# Fitting a helical minibinder to Peptidase M15A

The starting design is a 93-residue minibinder that lays its second and third helices against a largely hydrophobic patch on bacterial Peptidase M15A.

Target sequence: MNRIKISLNFYLNEFECPCCQRVKIDEILLWKLEALRIIWGMPLRVTSGYRCEKHNKEVGGAENSLHLRGRAVDIAVKEEDQGKFLTLAKLVGFKVIPYPKRNFVHLDVGGEGLGRISGDIESRVSNSPELLPFNPS

Starting binder: DEEKLFKKVLKELEKKAEEFFKKEVKKFLKKNEEGAILALFLKFRGFLRVSIGSIAKKYGLKISDKQKDYILKKLYKIFRDEVIDPVYKKYLQ

In silico complex, binder last:
Amino acid sequence: MNRIKISLNFYLNEFECPCCQRVKIDEILLWKLEALRIIWGMPLRVTSGYRCEKHNKEVGGAENSLHLRGRAVDIAVKEEDQGKFLTLAKLVGFKVIPYPKRNFVHLDVGGEGLGRISGDIESRVSNSPELLPFNPS
Amino acid sequence: DEEKLFKKVLKELEKKAEEFFKKEVKKFLKKNEEGAILALFLKFRGFLRVSIGSIAKKYGLKISDKQKDYILKKLYKIFRDEVIDPVYKKYLQ
């Protein structure tokens, strides 16, 4: 299996759809996730990233799920840690949906909802092509 | 030798990172908005890119990918250490 490092702490295959191994990941989501990973101080386990339409339907996802666009990620977080995790996730700019009894948190960057972020900041990250290769083979 | 030079480069980068946070933590704490940590992270990331390039050029040092990863992990630990205490005091009571 080829693992492609797309940032300091993440590999592309962590975000692939388990059904078809295709992957999409929004660049701003990846930046926020890196910032969150760093301040959290422990590895983040991605339990769901990109979902193709077939897989999204199979798991009961909404028809307009942001997972279909690589703009959402589910992270395994034990119920007792979710209060702290949610606070940090919001401070890096994620929209959050907690599932305490199921030990995960949904994180997303909205449809367009990045708020006001400097274009220079976004431009700097988008000029790192190795961070976002979609590598069809 | 190259190992001593690399350690000198790393120490200089650590000092620059600490100076960066002396300037930036107060600005961060004054902001009471979502995304403040992302803004600080992205600003620090830009600072690191410039600083690593500048210092490597200063010493004529080629930095391998493994060395760059080591540097980044060390400097992002400083980022976490500078951010976590103010965040706990302000938001995590």
């Amino acid at each position: 299996m080829n693992r492609i490092k797309i940032s300091l702490n993440f590999y592309l295959n962590e975000f692939e759809c388990p059904c078809c191994q295709r992957v999409k990941i929004d660049e701003i989501l990846l930046w926020k996730l890196e910032a969150l990973r760093i301040i959290w101080g422990m590895p983040l386990r991605v339990t769901s990233g990109y979902r193709c339409e077939k897989h999204n339907k199979e798991v009961g996802g909404a028809e307009n799920s942001l997972h279909l666009r690589g703009r959402a990620v589910d992270i395994a977080v034990k119920e007792e840690d979710q209060g702290k995790f949610l606070t940090l996730a919001k401070l890096v700019g994620f929209k959050v949906i907690p599932y305490p009894k199921r030990n995960f948190v949904h994180l997303d960057v909205g449809g367009e909802g990045l708020g006001r972020i400097s274009g220079d900041i976004e431009s700097r990250v988008s000029n790192s092509p190795e961070l976002l290769p979609f590598n069809p083979s | 030798d190259e190992e001593k030079l690399f350690k000198k480069v790393l120490k200089e980068l650590e000092k620059k990172a600490e100076e960066f946070f002396k300037k930036e933590v107060k600005k961060f704490l004054k902001k009471n908005e979502e995304g403040a940590i992302l803004a600080l992270f992205l600003k620090f990331r830009g600072f690191l890119r410039v600083s690593i390039g500048s210092i490597a050029k200063k010493y004529g040092l080629k930095i391998s990918d493994k060395q760059k990863d080591y540097i980044l992990k060390k400097l992002y630990k400083i980022f976490r250490d500078e951010v976590i205490d103010p965040v706990y005091k302000k938001y995590l009571q």

From helix 2, binder Ile37 rests on target Leu91, and Phe41 covers target Glu34, Ala35 and Ile38. From helix 3, binder Leu72, Lys73 and Tyr76 gather around target Leu8, while Phe79 and Arg80 meet target Ile39.

None of these binders has been made or assayed, so every structure and outcome here is a prediction. Each mutant is compared with the parent, the best design up to that point. Edits are always to the binder, and target residues are marked as such.

## The two ends of helix 3

Problem: Tyr88, late in helix 3, leans on target Lys84. What does Tyr88→Asp do?

Solution: The edit is predicted to be advantageous, and this mutant becomes the parent. Asp88 makes no lasting contact with the target, so the contacts don't explain the gain. A bulky ring may simply be a poor fit here.

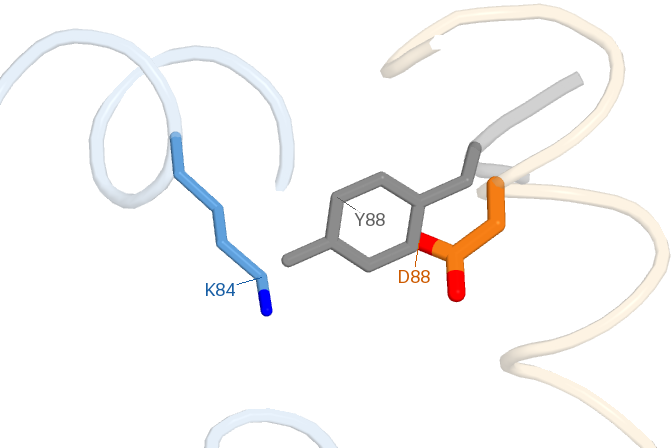
Tyr88→Asp beside target Lys84, with the old side chain in gray, the new one in orange and the target in blue. In every panel, a dashed line is a polar contact in that particular model; some don't hold up in repeat predictions, and the text doesn't count them.

Problem: Lys68, early in helix 3, has no steady partner on the target. How does Lys68→Arg fare?

Solution: It scores level with the parent and is not kept. Arg68 only grazes target Glu130 and Ser137, probably too lightly to matter.

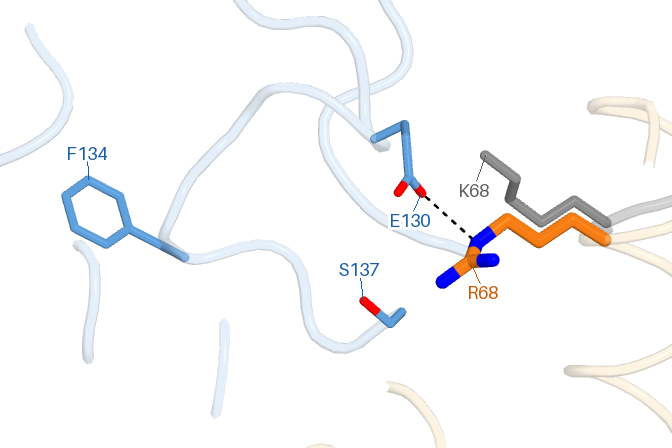
Lys68→Arg with target Glu130, Phe134 and Ser137.

## Helix 2 and the central patch

Problem: Leu38 in helix 2 lies against target Trp31 and Lys32, and Lys73 in helix 3 against target Leu8. What follows from Leu38→Gly with Lys73→Arg?

Solution: The pair is predicted to stabilize the complex, and both edits carry forward. Arg73 stays on target Leu8, while Gly38 and Gly35 form backbone-to-backbone hydrogen bonds with target Val92 and Lys90, respectively. Tyr76 picks up target Glu34. Arg80 moves its hydrogen bond from the backbone of target Ile39 to that of Ile38 and leaves target Gly41. Removing the leucine side chain plausibly lets the main chains approach, though neither edit is tried alone.

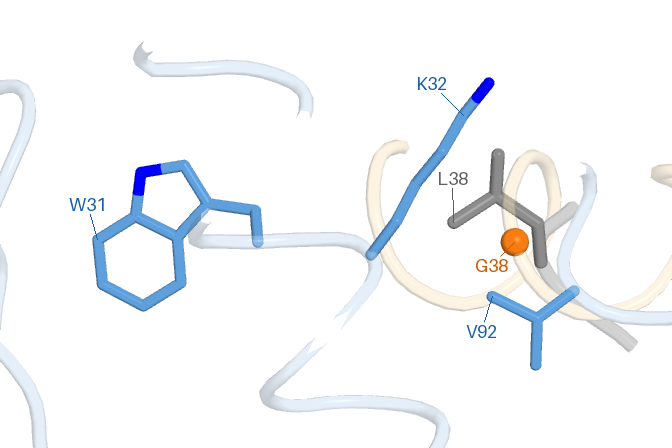
Leu38→Gly with target Trp31, Lys32 and Val92.

Problem: Loop residue Glu33 brushes target Leu91. In helix 2, Ile37 nestles among target Ile39, Leu91 and Val92 and bonds to the Leu91 backbone, while Arg49 skims target Glu130. What happens with Glu33→Arg, Ile37→Thr and Arg49→Phe?

Solution: The mutant scores far below the parent, with no reliable placement on the target, and is dropped. A small, polar threonine in Ile37's greasy niche is a likely cause, but the three effects can't be separated.

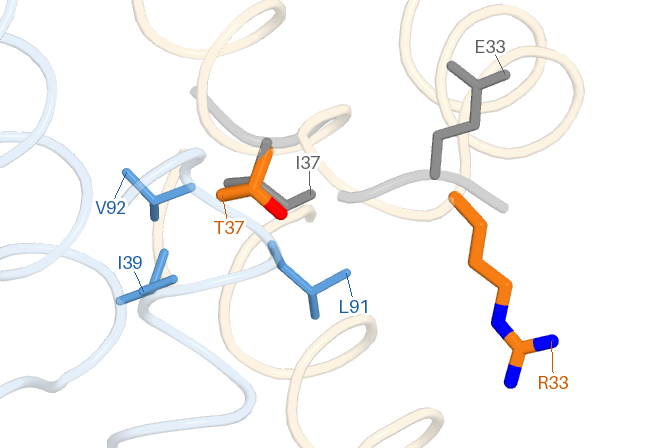
Ile37→Thr and Glu33→Arg, laid onto the parent's pose, with target Ile39, Leu91 and Val92.

Problem: Phe79, midway along helix 3, covers target Ile38 and Ile39. What is the effect of Phe79→Ile?

Solution: The calculation strongly disfavors it, so Phe79 stays. Ile79 hardly reaches target Ile38, and the binder shifts. Ile37 and Gly38 lose target Val92, and Phe41 trades target Trp31 for Ile39. New contacts from Gly38 to target Leu91 and from Leu92 to target Leu88 evidently don't compensate. The position seems to need the ring's reach as well as its hydrophobicity.

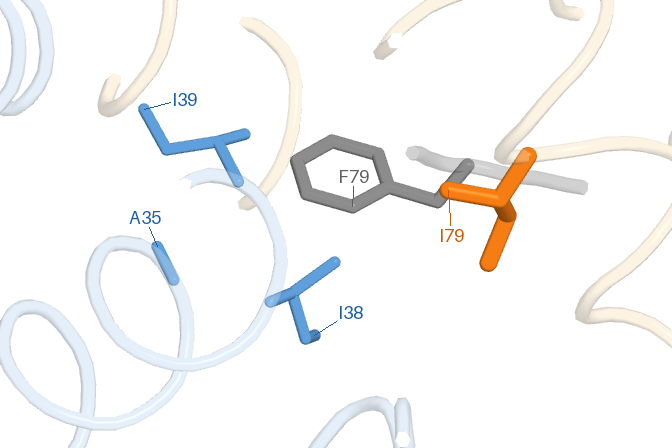
Phe79→Ile with target Ala35, Ile38 and Ile39.

Problem: Ala36 in helix 2 bonds backbone to backbone with target Leu91, which Tyr91 in helix 3 also touches. Phe79 spans target Ile38 and Ile39. How do Ala36→Ile, Phe79→Ile and Tyr91→Trp do together?

Solution: This mutant is inferior by the score and is set aside. Ile36 and Trp91 preserve the contacts with target Leu91, but Ile79 again falls short. Gly38's bond slips from target Val92 to Leu91, and Phe41 and Tyr76 both lose target Glu34. Given its effect alone, Phe79→Ile is the probable culprit.

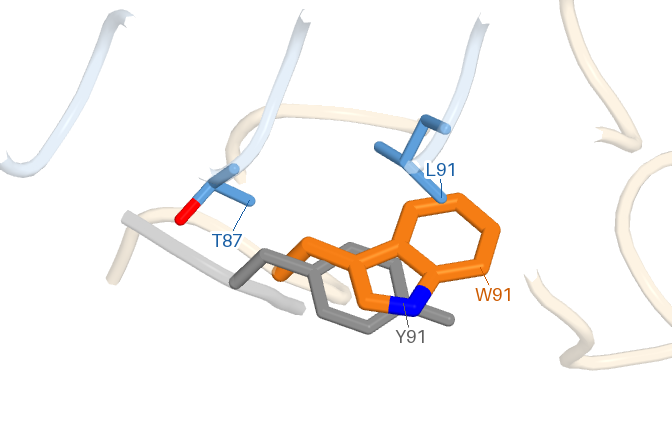
Tyr91→Trp with target Thr87 and Leu91.

## Helix 3 and the target's loops

Problem: In the current parent, Lys68 touches target Pro133 and hydrogen-bonds to its backbone. What does Lys68→Arg do in this setting?

Solution: Now it scores above the parent and is adopted. Arg68 gives up target Pro133 and lies against Leu132. That swap alone is a thin explanation, but the lesson is useful: an edit can fare differently once other parts of the interface have changed.

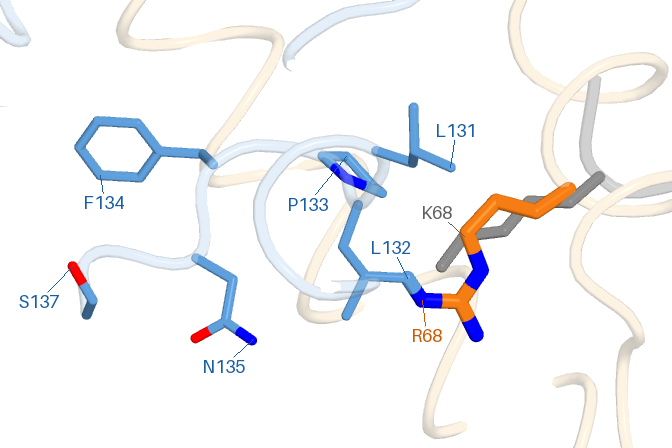
Lys68→Arg with target Leu131, Leu132, Pro133, Phe134, Asn135 and Ser137.

Problem: Along helix 3, Arg73 meets target Leu8, Tyr76 bridges target Leu8, Glu34 and Ile38, and Arg80 lies over target Ile38 and Ile39. What comes of Arg73→Met, Tyr76→Arg and Arg80→Met?

Solution: The combination is predicted to be severely damaging and is discarded. No trustworthy pose emerges. Replacing Tyr76's ring with a charge between hydrophobic residues looks costliest, although nothing isolates that edit.

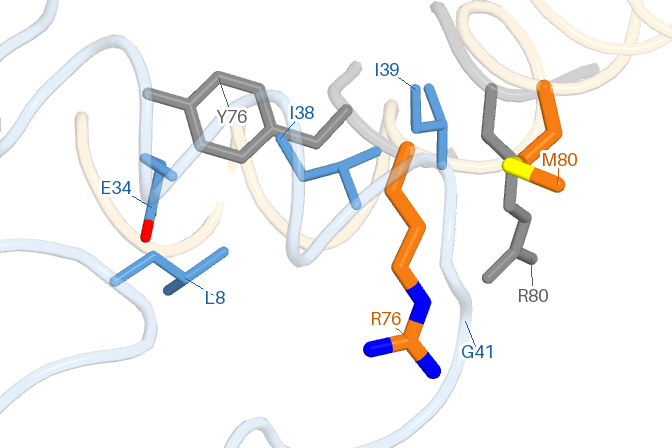
Tyr76→Arg and Arg80→Met, laid onto the parent's pose, with target Leu8, Glu34, Ile38, Ile39 and Gly41.

Problem: Leu72 in helix 3 touches target Leu8 and Pro133, while Phe79 and Arg80 share target Ile38 and Ile39. How do Leu72→Phe, Phe79→Trp and Arg80→Glu fare?

Solution: They are predicted to destabilize the complex sharply, and the parent stands. The mutant finds no convincing way to dock. Larger rings may crowd the interface, or glutamate may sit badly on the isoleucines.

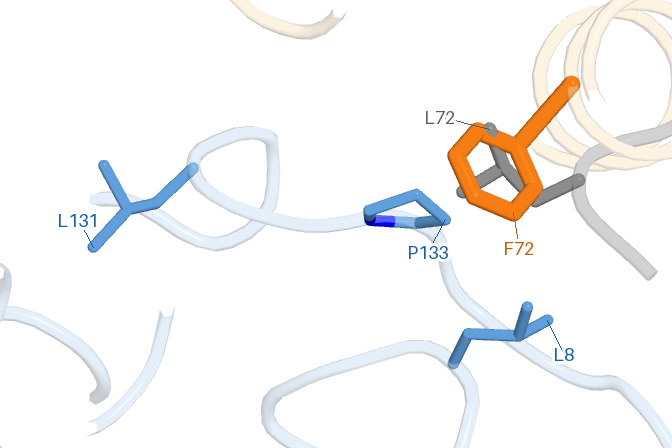
Leu72→Phe with target Leu8, Leu131 and Pro133.

## Around target Trp31 and Leu88

Problem: Leu42 in helix 2 rests on target Trp31. What does Leu42→Gln change?

Solution: The edit is predicted to be tolerated but is not retained. Gln42 just brushes target Trp31 and Lys32. Phe41 also loses target Trp31, while Arg80 regains target Gly41. Position 42 apparently doesn't require a hydrophobic side chain.

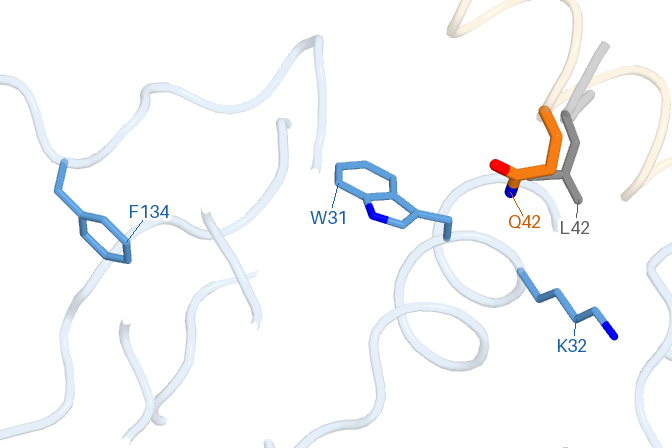
Leu42→Gln with target Trp31, Lys32 and Phe134.

Problem: Leu42 contacts target Trp31, Arg80 contacts target Ile38 and Ile39, and Val87 in helix 3 contacts target Leu91. What about Leu42→Glu, Arg80→Met and Val87→Ile?

Solution: Far inferior by the score, this mutant has no dependable pose and is rejected. Since glutamine is accepted at 42, glutamate's charge is one suspect, but either of the other edits could be responsible.

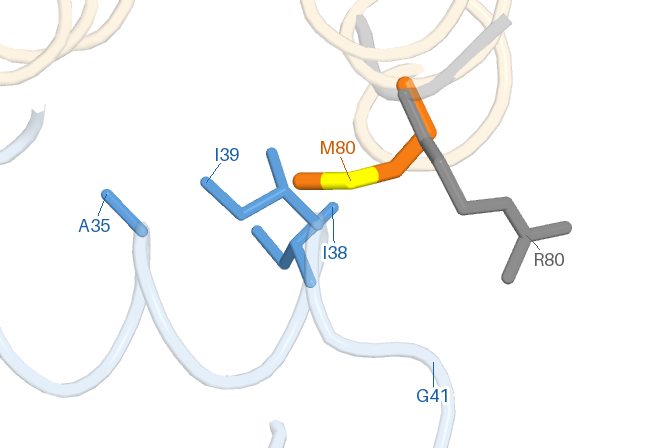
Arg80→Met, laid onto the parent's pose, with target Ala35, Ile38, Ile39 and Gly41.

Problem: Loop residues Ser64 and Gln93 make no steady target contact, and Ile84 in helix 3 only grazes target Ile39. What results from Ser64→Asn, Ile84→Met and Gln93→Asn?

Solution: The calculation has no real preference, so the parent is unchanged. Neither asparagine engages the target, while the longer Met84 reaches target Ile39 and Leu88. Arg73 also comes close to target Lys5, a like-charge pairing that might offset the added packing.

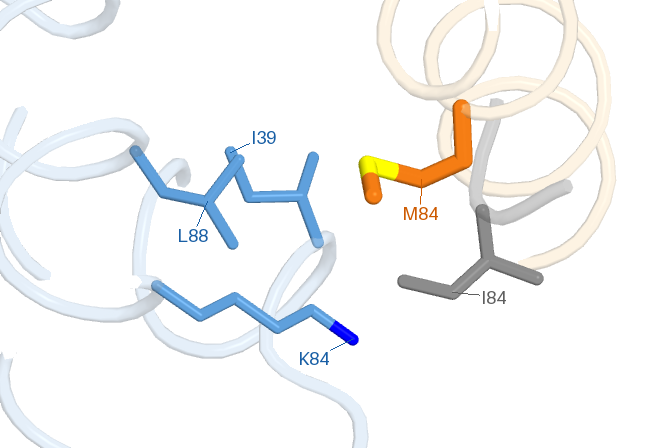
Ile84→Met with target Ile39, Lys84 and Leu88.

Problem: Leu42 sits on target Trp31, Ile84 skims target Ile39, and Leu92 at the end of helix 3 meets target Lys84 and Thr87. What do Leu42→Gln, Ile84→Met and Leu92→Phe do?

Solution: The calculation favors this mutant, which becomes the parent. Gln42 leaves the target, Met84 reaches target Ile39 and Leu88, and Phe92 adds target Leu88 to the old contacts. Tyr91 gains target Thr87, while Arg73 again nears target Lys5. Fuller burial of target Leu88 is a reasonable explanation. Phe92 is the new ingredient, but it may depend on its companions.

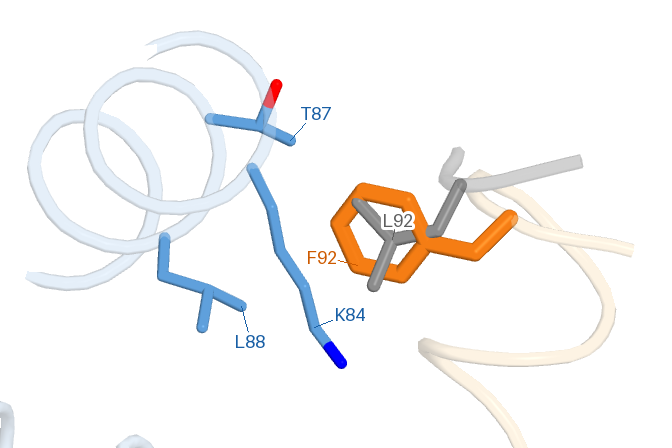
Leu92→Phe with target Lys84, Thr87 and Leu88.

## The target's C-terminal loop

Problem: Arg49 in helix 2 lies against target Pro129. How does Arg49→Ile compare?

Solution: It is predicted to be neutral and is not adopted. Ile49 meets target Pro133 instead, apparently an even trade of one proline for another.

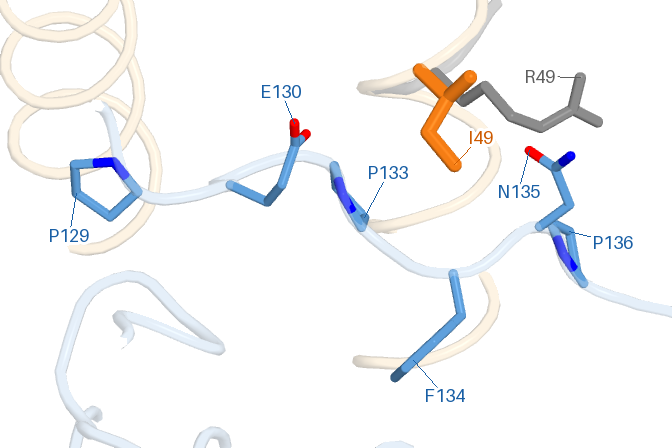
Arg49→Ile with target Pro129, Glu130, Pro133, Phe134, Asn135 and Pro136.

Problem: Arg68 rests on target Leu132. What happens with Arg68→Met?

Solution: The score hardly moves, and Arg68 remains. Met68 has no lasting target contact, which suggests that neither the charge nor the contact with target Leu132 is essential in this parent.

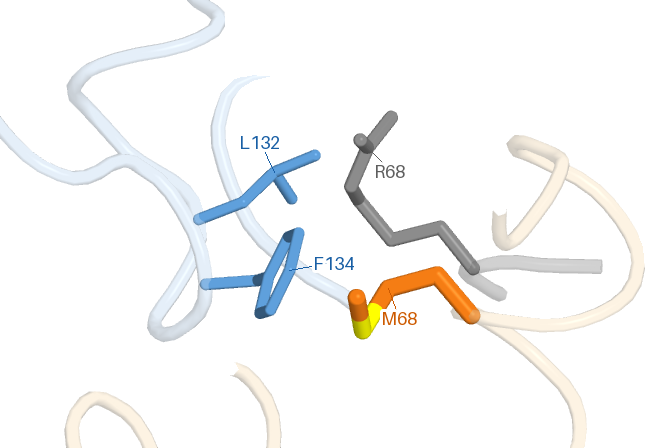
Arg68→Met with target Leu132 and Phe134.

## The loop before helix 2, and back along helix 3

Problem: The binder's Glu34, in the loop before helix 2, lightly touches target Lys90 and Leu91. What does Glu34→Lys do?

Solution: This edit is predicted to be highly damaging and is dropped. Lys34 holds no target contact, and the binder shifts. Arg80 loses its hydrogen bond to target Ile38, and Arg73 moves away from target Lys5. Repulsion from target Lys90 may unsettle the loop, so even a lightly touching residue can matter.

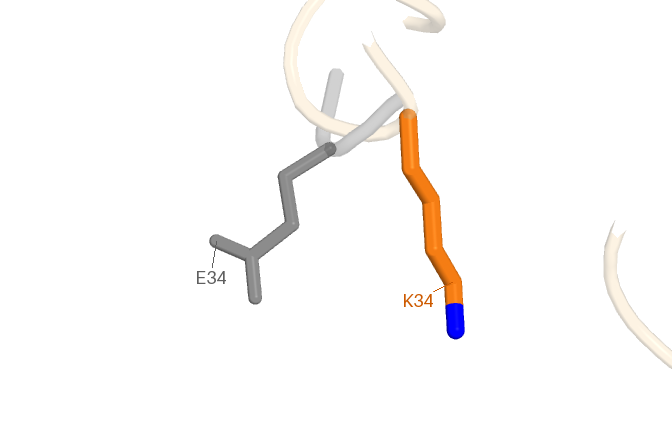
Glu34→Lys, with the parent binder laid onto the mutant's pose.

Problem: Next door, Gly35 hydrogen-bonds through its backbone to the backbones of target Lys90 and Leu91. What is the effect of Gly35→Asn?

Solution: Mutant and parent score about alike, so Gly35 stays. Asn35 keeps both bonds and touches target Gly93, perhaps because asparagine can adopt glycine-like backbone angles. Elsewhere, Asp88 forms a salt bridge with target Lys84 and Gln42 meets target Trp31, but Val87 loses target Leu91 and Gly38's bond moves from target Val92 to Leu91.

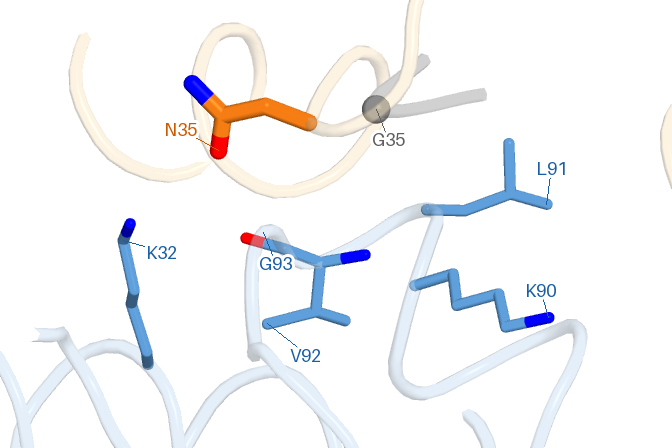
Gly35→Asn with target Lys32, Lys90, Leu91, Val92 and Gly93.

Problem: Arg80 stretches over target Ile38, Ile39 and Gly41 and hydrogen-bonds to the Ile38 backbone. How does Arg80→Phe fare?

Solution: It is predicted to be tolerated, without displacing the parent. Phe80 loses the hydrogen bond and target Gly41 but still covers both isoleucines. That covering may be the main job here, although the earlier methionine and glutamate variants carry too many other edits to confirm it.

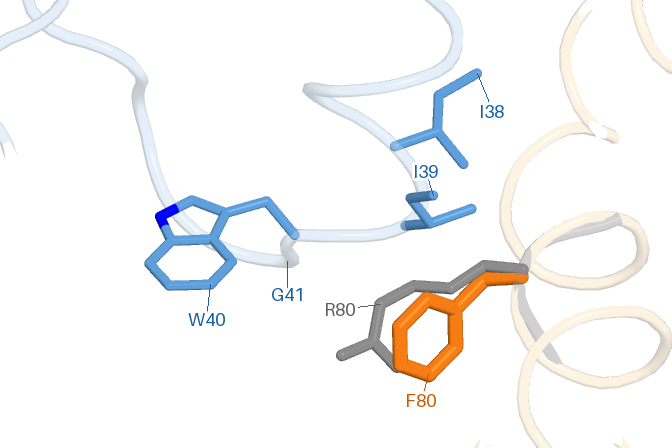
Arg80→Phe with target Ile38, Ile39, Trp40 and Gly41.

Problem: Asp88 makes only glancing contact with target Lys84. What does Asp88→Asn change?

Solution: The calculation is indifferent, and Asp88 is retained. Asn88 has no steady target contact, so the earlier gain here probably owes more to removing tyrosine than to adding a charge.

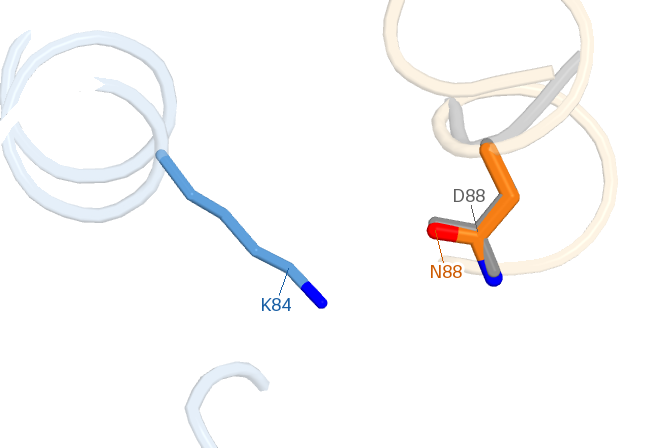
Asp88→Asn beside target Lys84.

## What this target wants

The best design carries Leu38→Gly, Leu42→Gln, Lys68→Arg, Lys73→Arg, Ile84→Met, Tyr88→Asp and Leu92→Phe. It scores far above the start, and its interface is predicted with confidence.

Final binder: DEEKLFKKVLKELEKKAEEFFKKEVKKFLKKNEEGAIGALFQKFRGFLRVSIGSIAKKYGLKISDKQRDYILRKLYKIFRDEVMDPVDKKYFQ

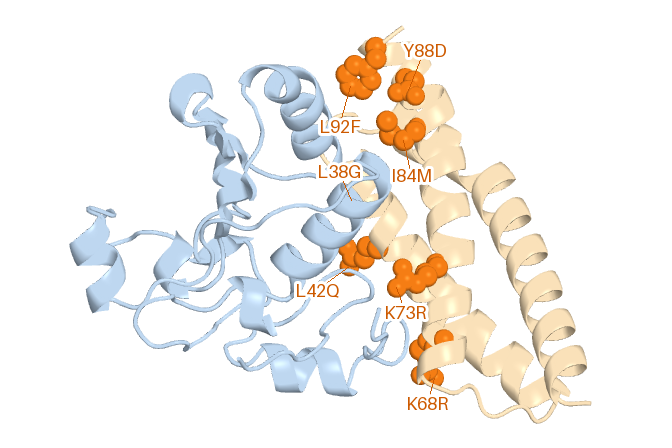
The whole final complex, with the target in pale blue, the binder in pale orange and the side chains that differ from the start as orange spheres.

The predictions favor a hydrophobic center over target Leu8, Ile38 and Ile39, supplied by binder Phe41, Leu72, Tyr76 and Phe79. The evidence is clearest at 79, where isoleucine cannot stand in for phenylalanine. Position 80 accepts either arginine or phenylalanine across the two target isoleucines.

They also favor a close backbone fit between binder residues 35 to 38 and target Lys90, Leu91 and Val92, with glycine at 38 and hydrophobic Ile37 alongside. Late in helix 3, large nonpolar side chains, Met84 and Phe92, cover target Leu88, while a small polar residue suits binder position 88. At the rim, binder Arg45 forms a salt bridge with target Glu130, and positions 42, 49 and 68 allow some variety.

The calculations argue against shrinking Phe79 and against putting lysine at binder position 34, near target Lys90. They also warn, less specifically, against combined edits that make Ile37 or Tyr76 polar, enlarge Leu72 and Phe79, or put glutamate at binder positions 42 or 80.